Biochemist: The target is a DUF1330 domain-containing protein from unclassified Bartonella.

Target sequence: MQDTSLIVENKLAYFVAEFWLNDLEPMQTYSSQVLATLIPFNGKLIVRNNQTVPLEGESLANAAIVILEFPSMQHAKNWYYSEAYQKIIPLRHKAGKTNAYLVEGLTLPSS

Starting minibinder: DDEDDDDDDDDDIERKFLIWEILGALEAAKKALGDEGEDIKEAIEEIQDSGDFDEEDIRELIEELEELGSERADQLIAFIKELLEELIRLEDD

Predicted starting complex, target first:
């Protein structure tokens, strides 16, 4: 039978979010605290950009795009459901419309 | 005088976000240092308490963080540098 302990593959995981903000005051506290919530889970900010270039489909115009990278899907889930992060999520929801999801990356060799 | 013009100033909104993000990155840097860098943490706390900083304050913190050499703070240092450059571009307009 396959060795399930080797399922701990070092596949990275990504939190991908799109924010349409229309009330900035709640974002003051969220923005000042969110990166600190990543530290215990080794989360890293790799994309933060509010200047997207639309190519196809319905536009994400004016969306802020954030991508966070984690060492594994379990790290990402532990972060998202952590008390520290869950405490500040309501501020993000008050600030505007958001879409967010987790996705697992590929295990690619360094070229 | 209409100095309190009601139109949405996108540059003012972007500047506020950059300030908040720099403060957030400083908070994250404090946590990334763990038990190291007590002097740096105190300097960050002074900026957080005042809610105000200028470019020189942030550049001095960056130098201290780089001198400490914490790998856990390296990405945050790069991010803070990027945010500061964006903020300066907005303020020079």
């Amino acid at each position: 039978m396959q060795d399930t302990s080797l399922i701990v593959e070092n596949k990275l995981a990504y939190f991908v979010a799109e924010f349409w903000l229309n009330d900035l005051e709640p974002m003051q506290t969220y923005s000042s605290q969110v990166l600190a919530t990543l530290i215990p889970f080794n989360g890293k900010l790799i994309v933060r950009n509010n200047q997207t270039v639309p190519l196809e489909g319905e536009s994400l115009a004016n969306a802020a795009i954030v991508i966070l990278e984690f060492p594994s899907m379990q790290h990402a889930k532990n972060w998202y459901y952590s008390e520290a992060y869950q405490k500040i999520i309501p501020l993000r929801h008050k600030a505007g419309k958001t879409n967010a999801y987790l996705v697992e990356g590929l295990t690619l060799p360094s070229s | 005088d209409d100095e309190d013009d009601d139109d949405d100033d996108d540059d003012d909104i972007e500047r506020k976000f950059l300030i908040w993000e720099i403060l957030g990155a400083l908070e994250a840097a404090k946590k990334a240092l763990g038990d190291e860098g007590e002097d740096i943490k105190e300097a960050i706390e002074e900026i957080q308490d005042s809610g105000d900083f200028d470019e020189e304050d942030i550049r001095e913190l960056i130098e201290e963080l780089e001198e400490l050499g914490s790998e856990r703070a390296d990405q945050l240092i790069a991010f803070i540098k990027e945010l500061l450059e964006e903020l300066i571009r907005l303020e020079d307009d």

Structural biologist: Every structure and outcome here is a prediction, and none rests on measured binding.

Biochemist: What does A25→S do in the binder's first helix?

Structural biologist: The modelled interaction gets much weaker. A25 only grazes target L35, and with serine there is no reliable binding pose. A hydroxyl may be poorly tolerated beside that leucine, though so light a contact hardly explains the size of the loss.

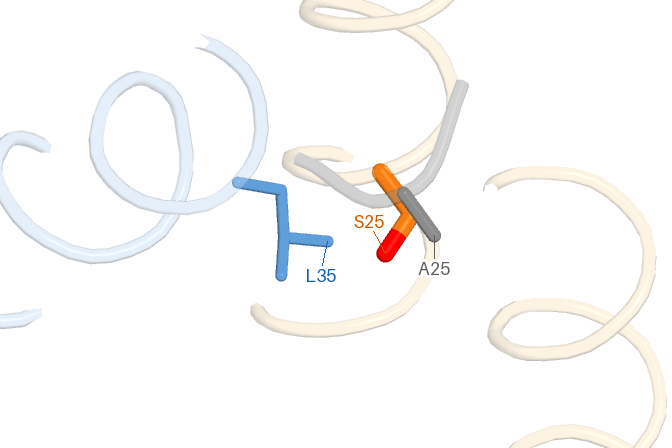
A25→S near target L35, with the old side chain in gray, the new one in orange and target residues in blue. Throughout, dashed lines are the polar contacts of just the one model drawn; a bond that most other predictions lack is treated as absent in the text.

Biochemist: And E86→D, in the fourth helix?

Structural biologist: Computed binding falls sharply, so the parent sequence stays. E86 just brushes target R48, while the D86 design cannot be placed with confidence. Aspartate keeps the charge but has less reach and suits helices less well, either of which might matter.

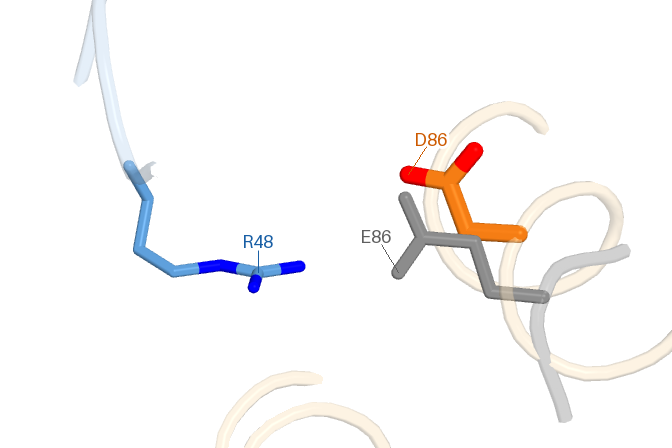
E86→D beside target R48.

Biochemist: How does F79→L fare in that same helix?

Structural biologist: The modelled interface improves, and this becomes the parent sequence. F79 lies against target L35, L45 and R48. Leucine keeps only L45, but binder L83 now meets R48. The smaller hydrophobic side chain may let the helix settle more comfortably against the target's strand residues.

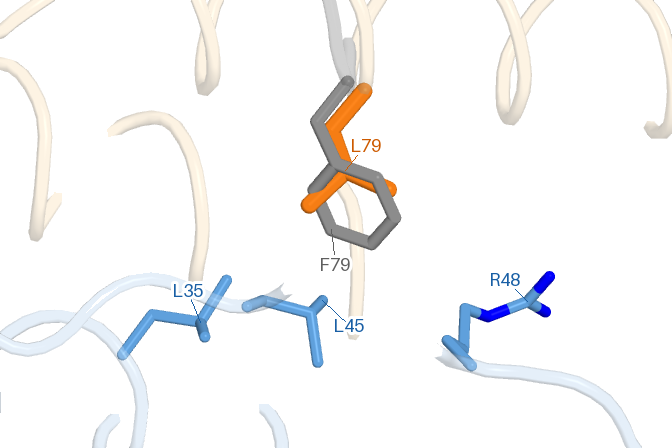
F79→L with target L35, L45 and R48.

Biochemist: What about E21→D together with K31→V?

Structural biologist: The predicted effect is positive, and both are carried forward. Like the glutamate, D21 forms a salt bridge with target R48. K31 lies across target A36, I39 and P40, whereas valine touches only I39, and binder A32 loses its contact with I39. A compact nonpolar group plausibly suits that isoleucine, but neither substitution can be credited separately.

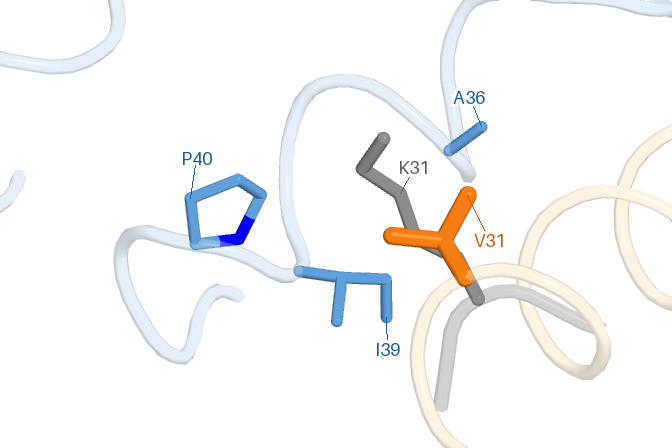
K31→V with target A36, I39 and P40.

Biochemist: Suppose the first helix takes L18→W and W20→S.

Structural biologist: That design is far less likely to bind, by the model. Position 18 skims target R48 with either side chain. W20 covers target M27, Q28 and S31, but serine reaches only Q28, and binder L83 loses R48. Lost aromatic packing could be responsible, as could the added bulk at 18.

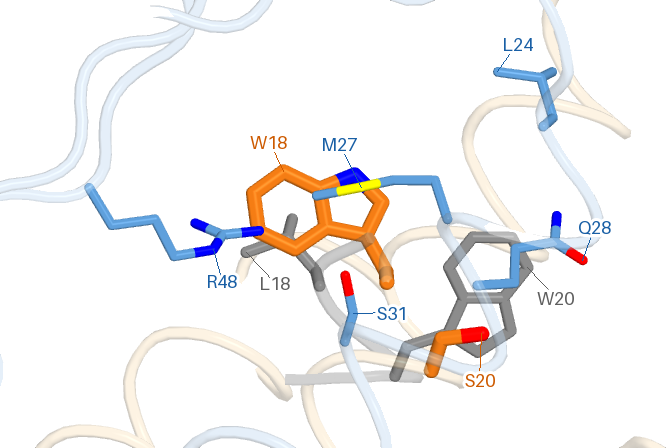
W20→S and L18→W with target L24, M27, Q28, S31 and R48.

Biochemist: What happens with L18→P and A28→F?

Structural biologist: The modelled interface deteriorates severely. In the parent sequence, L18 lightly touches target R48 and A28 nestles against target L35, A36 and I39. The new design has no trustworthy pose. Proline tends to break helices, and phenylalanine may be too big for the alanine's space, so either could be the cause.

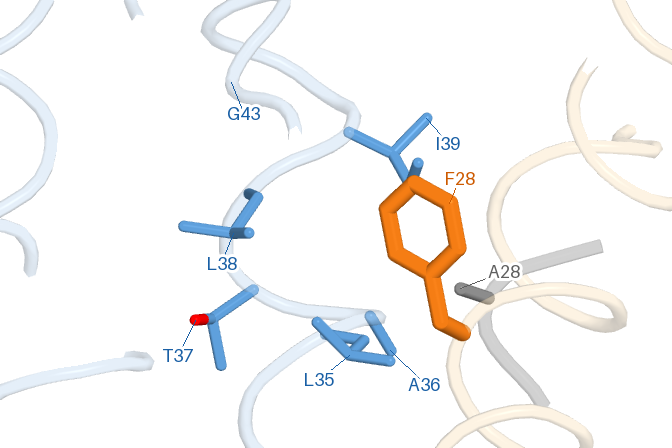
A28→F, laid onto the earlier design's pose, with target residues including L35, A36 and I39.

Biochemist: And W20→R with E27→N?

Structural biologist: Computed binding drops steeply, and both are discarded. W20 rests on target M27, Q28 and S31, and E27 on target A36, but no dependable arrangement emerges with the replacements. Arginine brings charge next to a methionine and asparagine is a poor helix former, although their effects cannot be separated.

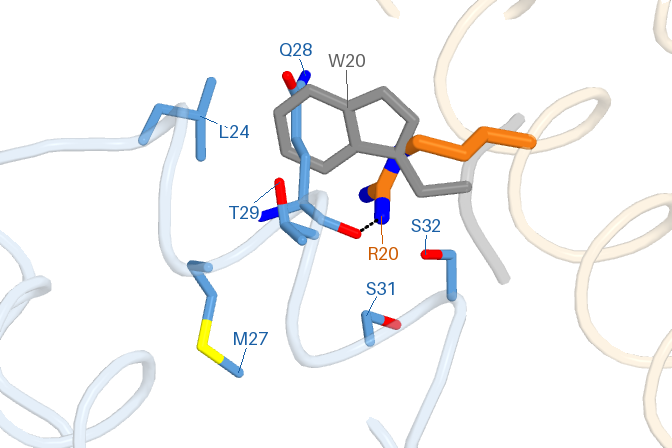
W20→R with target residues including L24, M27, Q28 and S31.

Biochemist: What comes of S70→D plus Q75→N?

Structural biologist: The modelled interaction gets stronger, and both join the parent sequence. Position 70, in a binder loop, has no consistent target contact before or after. Q75, in the fourth helix, leans on target K44, which the shorter asparagine hardly reaches. The contacts do not explain the gain.

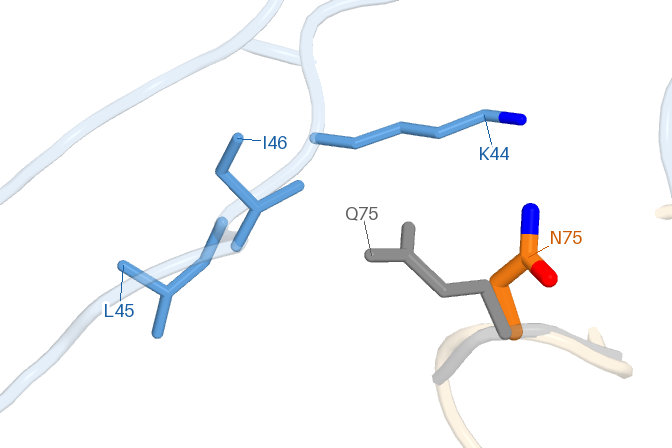
Q75→N with target K44, L45 and I46.

Biochemist: How about W20→A with G37→H?

Structural biologist: The predicted effect is negative. In the current parent sequence, W20 spreads over target L24, M27 and Q28, while alanine keeps only Q28. Binder loop position 37 makes no lasting target contact either way. Uncovering the leucine and methionine may cost something, but so may replacing a flexible loop glycine.

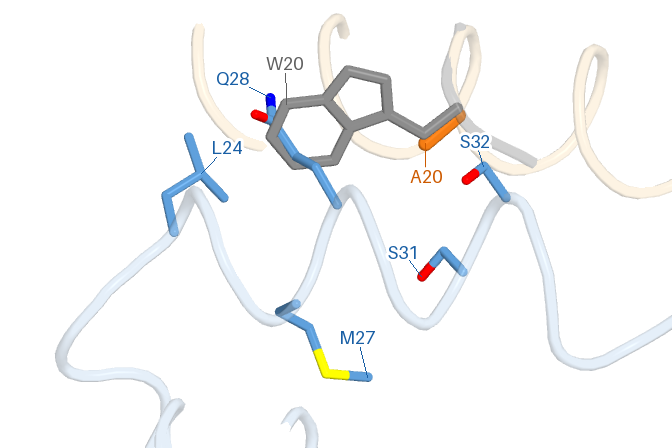
W20→A with target L24, M27, Q28, S31 and S32.

Biochemist: And if W20→A comes with F17→L?

Structural biologist: Computed binding is about the same, and the parent sequence is kept. A20 again touches only target Q28. F17, roughly a turn earlier in the helix, contacts target L21, L24 and M27, and leucine holds on to the latter pair. So the tryptophan is not indispensable in every setting, though the contacts do not show why this combination is tolerated.

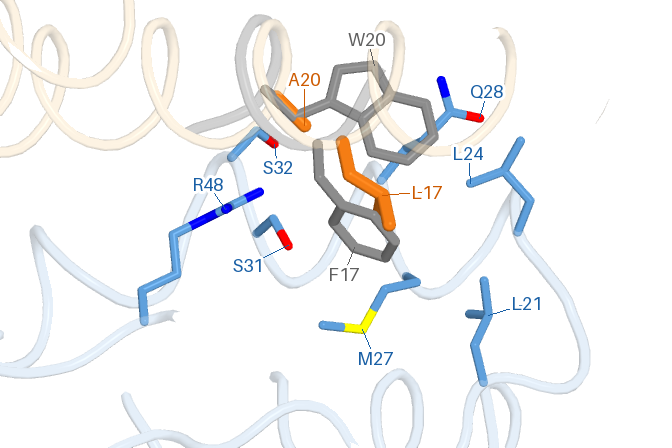
F17→L and W20→A with target residues including L21, L24, M27 and Q28.

Biochemist: What do L79→V and R89→A do in the fourth helix?

Structural biologist: The predicted effect is neutral, so neither is adopted. Valine sits against target L45 as leucine does, position 89 has no regular partner on the target, and binder E27 slips off target A36. A modest aliphatic side chain seems sufficient at 79.

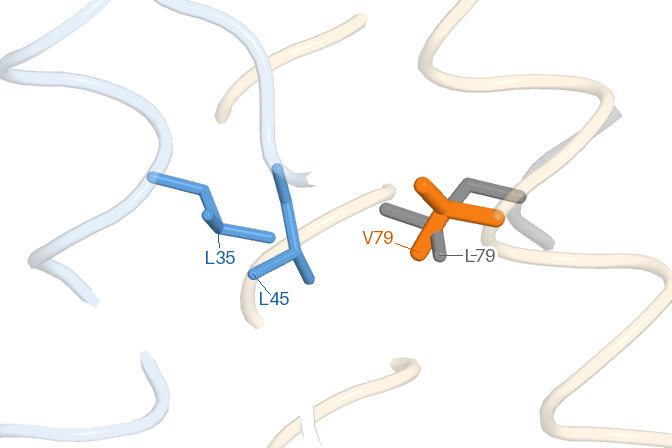
L79→V with target L35 and L45.

Biochemist: What about W20→A alongside S50→T?

Structural biologist: This design is less likely to bind, by the model. Position 20 gives up target L24 and M27, and binder F17 trades target L21 for Q28. Position 50, in the second helix, has no stable target contact as either residue. Thinner hydrophobic packing is a reasonable suspect, though threonine might also unsettle its helix.

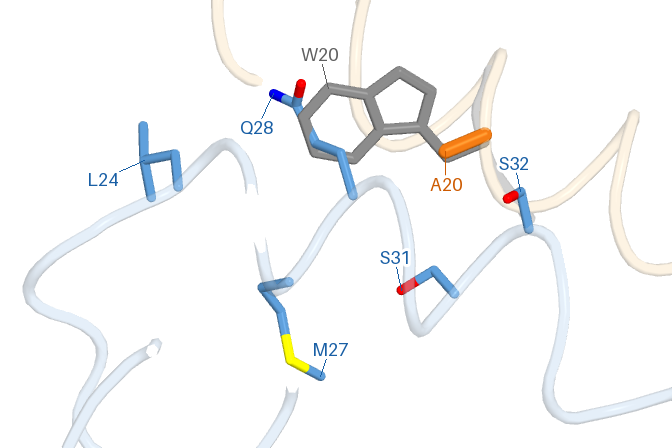
W20→A with target L24, M27, Q28, S31 and S32.

Biochemist: Does D49→K, also in the second helix, change anything?

Structural biologist: The modelled interaction is essentially unchanged, and the parent sequence stands. Neither aspartate nor lysine engages the target consistently, which probably explains why reversing the charge matters so little.

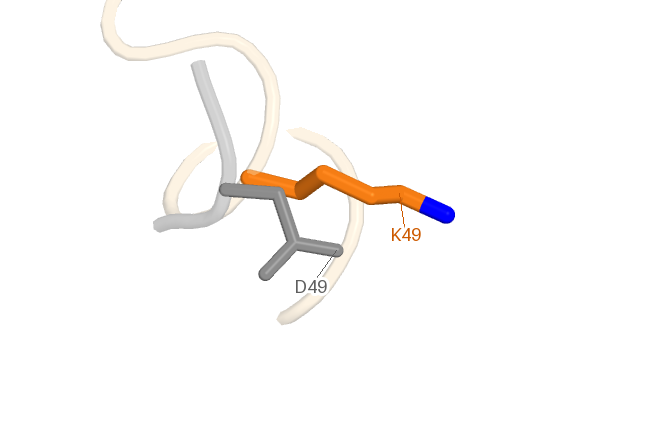
D49→K, with no target residue close enough to be drawn.

Biochemist: How does L18→V combine with W20→A?

Structural biologist: The modelled interaction weakens greatly. L18 now sits firmly against target R48, which valine only brushes, and A20 again retains just target Q28. The drop is larger than in the earlier W20→A designs, hinting that leucine's reach or its preference for helices matters, but L18→V is not seen alone.

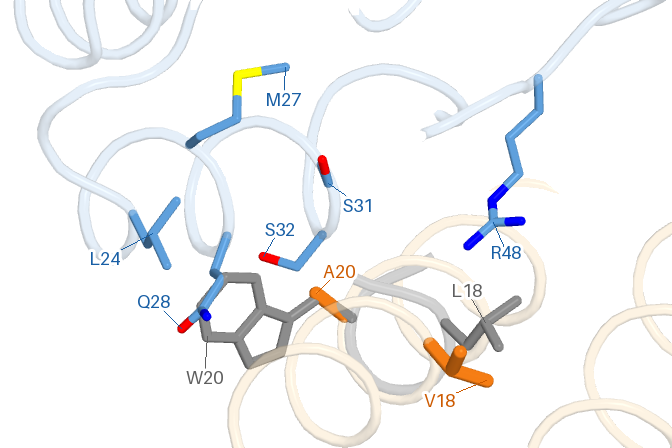
W20→A and L18→V with target residues including L24, M27, Q28 and R48.

Biochemist: And W20→A with E27→A?

Structural biologist: Computed binding goes down. Position 20 loses target L24 and M27. Where E27 presses on target A36, alanine only skims S32 and A36, and binder A28 loses A36 too. Trimming both side chains may loosen the fit along the target's helical surface.

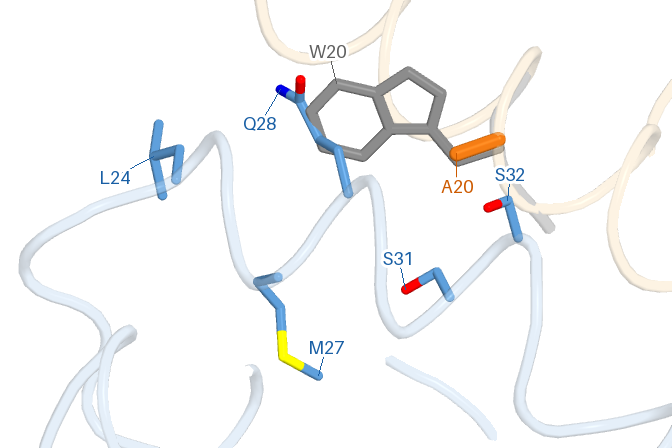
W20→A with target L24, M27, Q28, S31 and S32.

Biochemist: What does F17→L do by itself?

Structural biologist: The modelled interface holds about level, and F17 stays. Leucine lets go of target L21 but still covers L24 and M27, suggesting that this position needs hydrophobic bulk more than an aromatic ring.

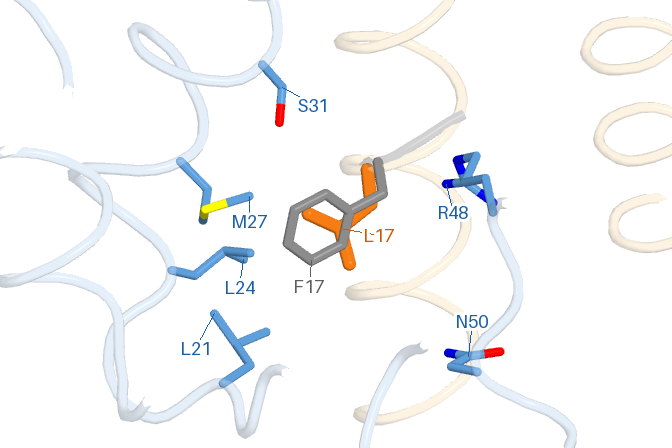
F17→L with target residues including L21, L24 and M27.

Biochemist: What about D2→L, in the loop at the binder's N-terminus?

Structural biologist: The design is about as likely to bind as the parent sequence, by the model, and is not taken up. Neither residue has a persistent target contact, so the leucine apparently finds nothing to pack against.

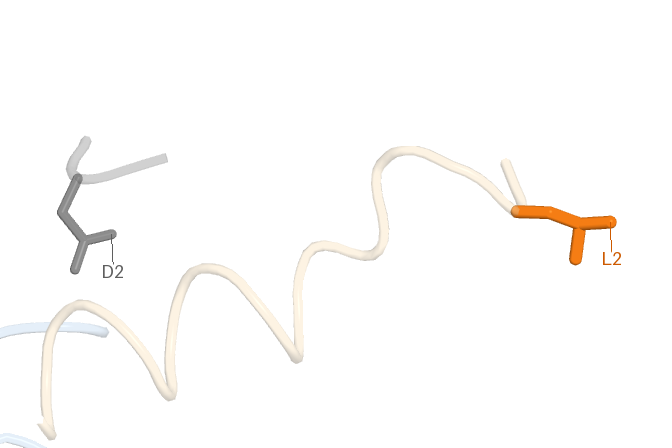
D2→L, with the old binder laid onto the new pose and no target residue close enough to be drawn.

Biochemist: And F17→L paired with E71→P?

Structural biologist: Computed binding shows no real change, leaving the parent sequence in place. L17 once more keeps target L24 and M27 without L21. Position 71 makes no steady contact with either side chain, and it begins the fourth helix, where proline is generally easier to accommodate than mid-helix.

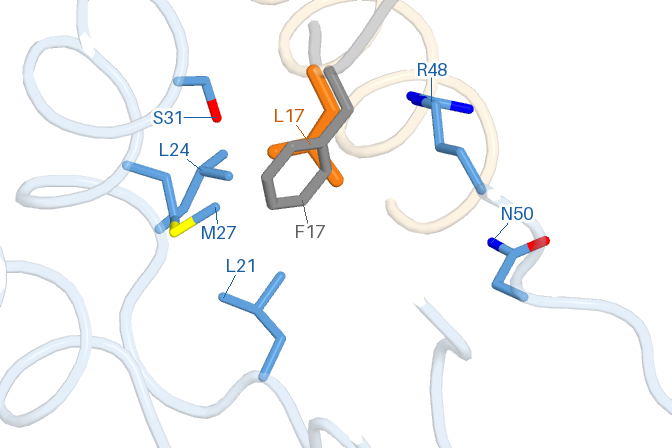
F17→L with target residues including L21, L24 and M27.

Biochemist: Which design comes out best overall?

Structural biologist: The one carrying E21→D, K31→V, S70→D, Q75→N and F79→L. It is far more likely to bind than the starting design, by the model, and its interface is predicted with confidence.

Final sequence: DDEDDDDDDDDDIERKFLIWDILGALEAAKVALGDEGEDIKEAIEEIQDSGDFDEEDIRELIEELEELGDERADNLIALIKELLEELIRLEDD

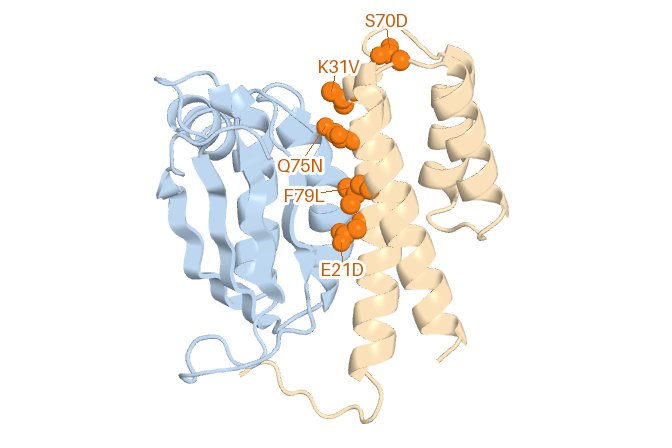
The whole final complex, with the target in pale blue, the binder in pale orange and side chains that differ from the start as orange spheres.

Biochemist: So what does this target want from a binder?

Structural biologist: The predictions favor a largely hydrophobic face on the binder's first helix, supported by its fourth. Binder I13, F17 and W20 cover the patch formed by target L21, L24, M27 and Q28. Leucine serves about as well at 17. Tryptophan is the safer choice at 20, since designs replacing it fare worse except when W20→A accompanies F17→L, although it is never changed alone.

Further along, binder E27 meets target A36, the small A28 fits against L35, A36 and I39, and V31 adds nonpolar contact with I39. On the strand side, target L45 suits a modest aliphatic residue at binder 79, with leucine preferred to phenylalanine. Target R48 takes a salt bridge from binder D21, with packing from L18 and L83.

The predictions argue against serine at 25 and aspartate at 86, each very costly alone despite only light contacts. With less certainty, because these come in pairs, they also argue against replacing L18, shortening E27 or putting a large ring at 28. Single substitutions away from the interface, at 2 and 49, bring no predicted gain.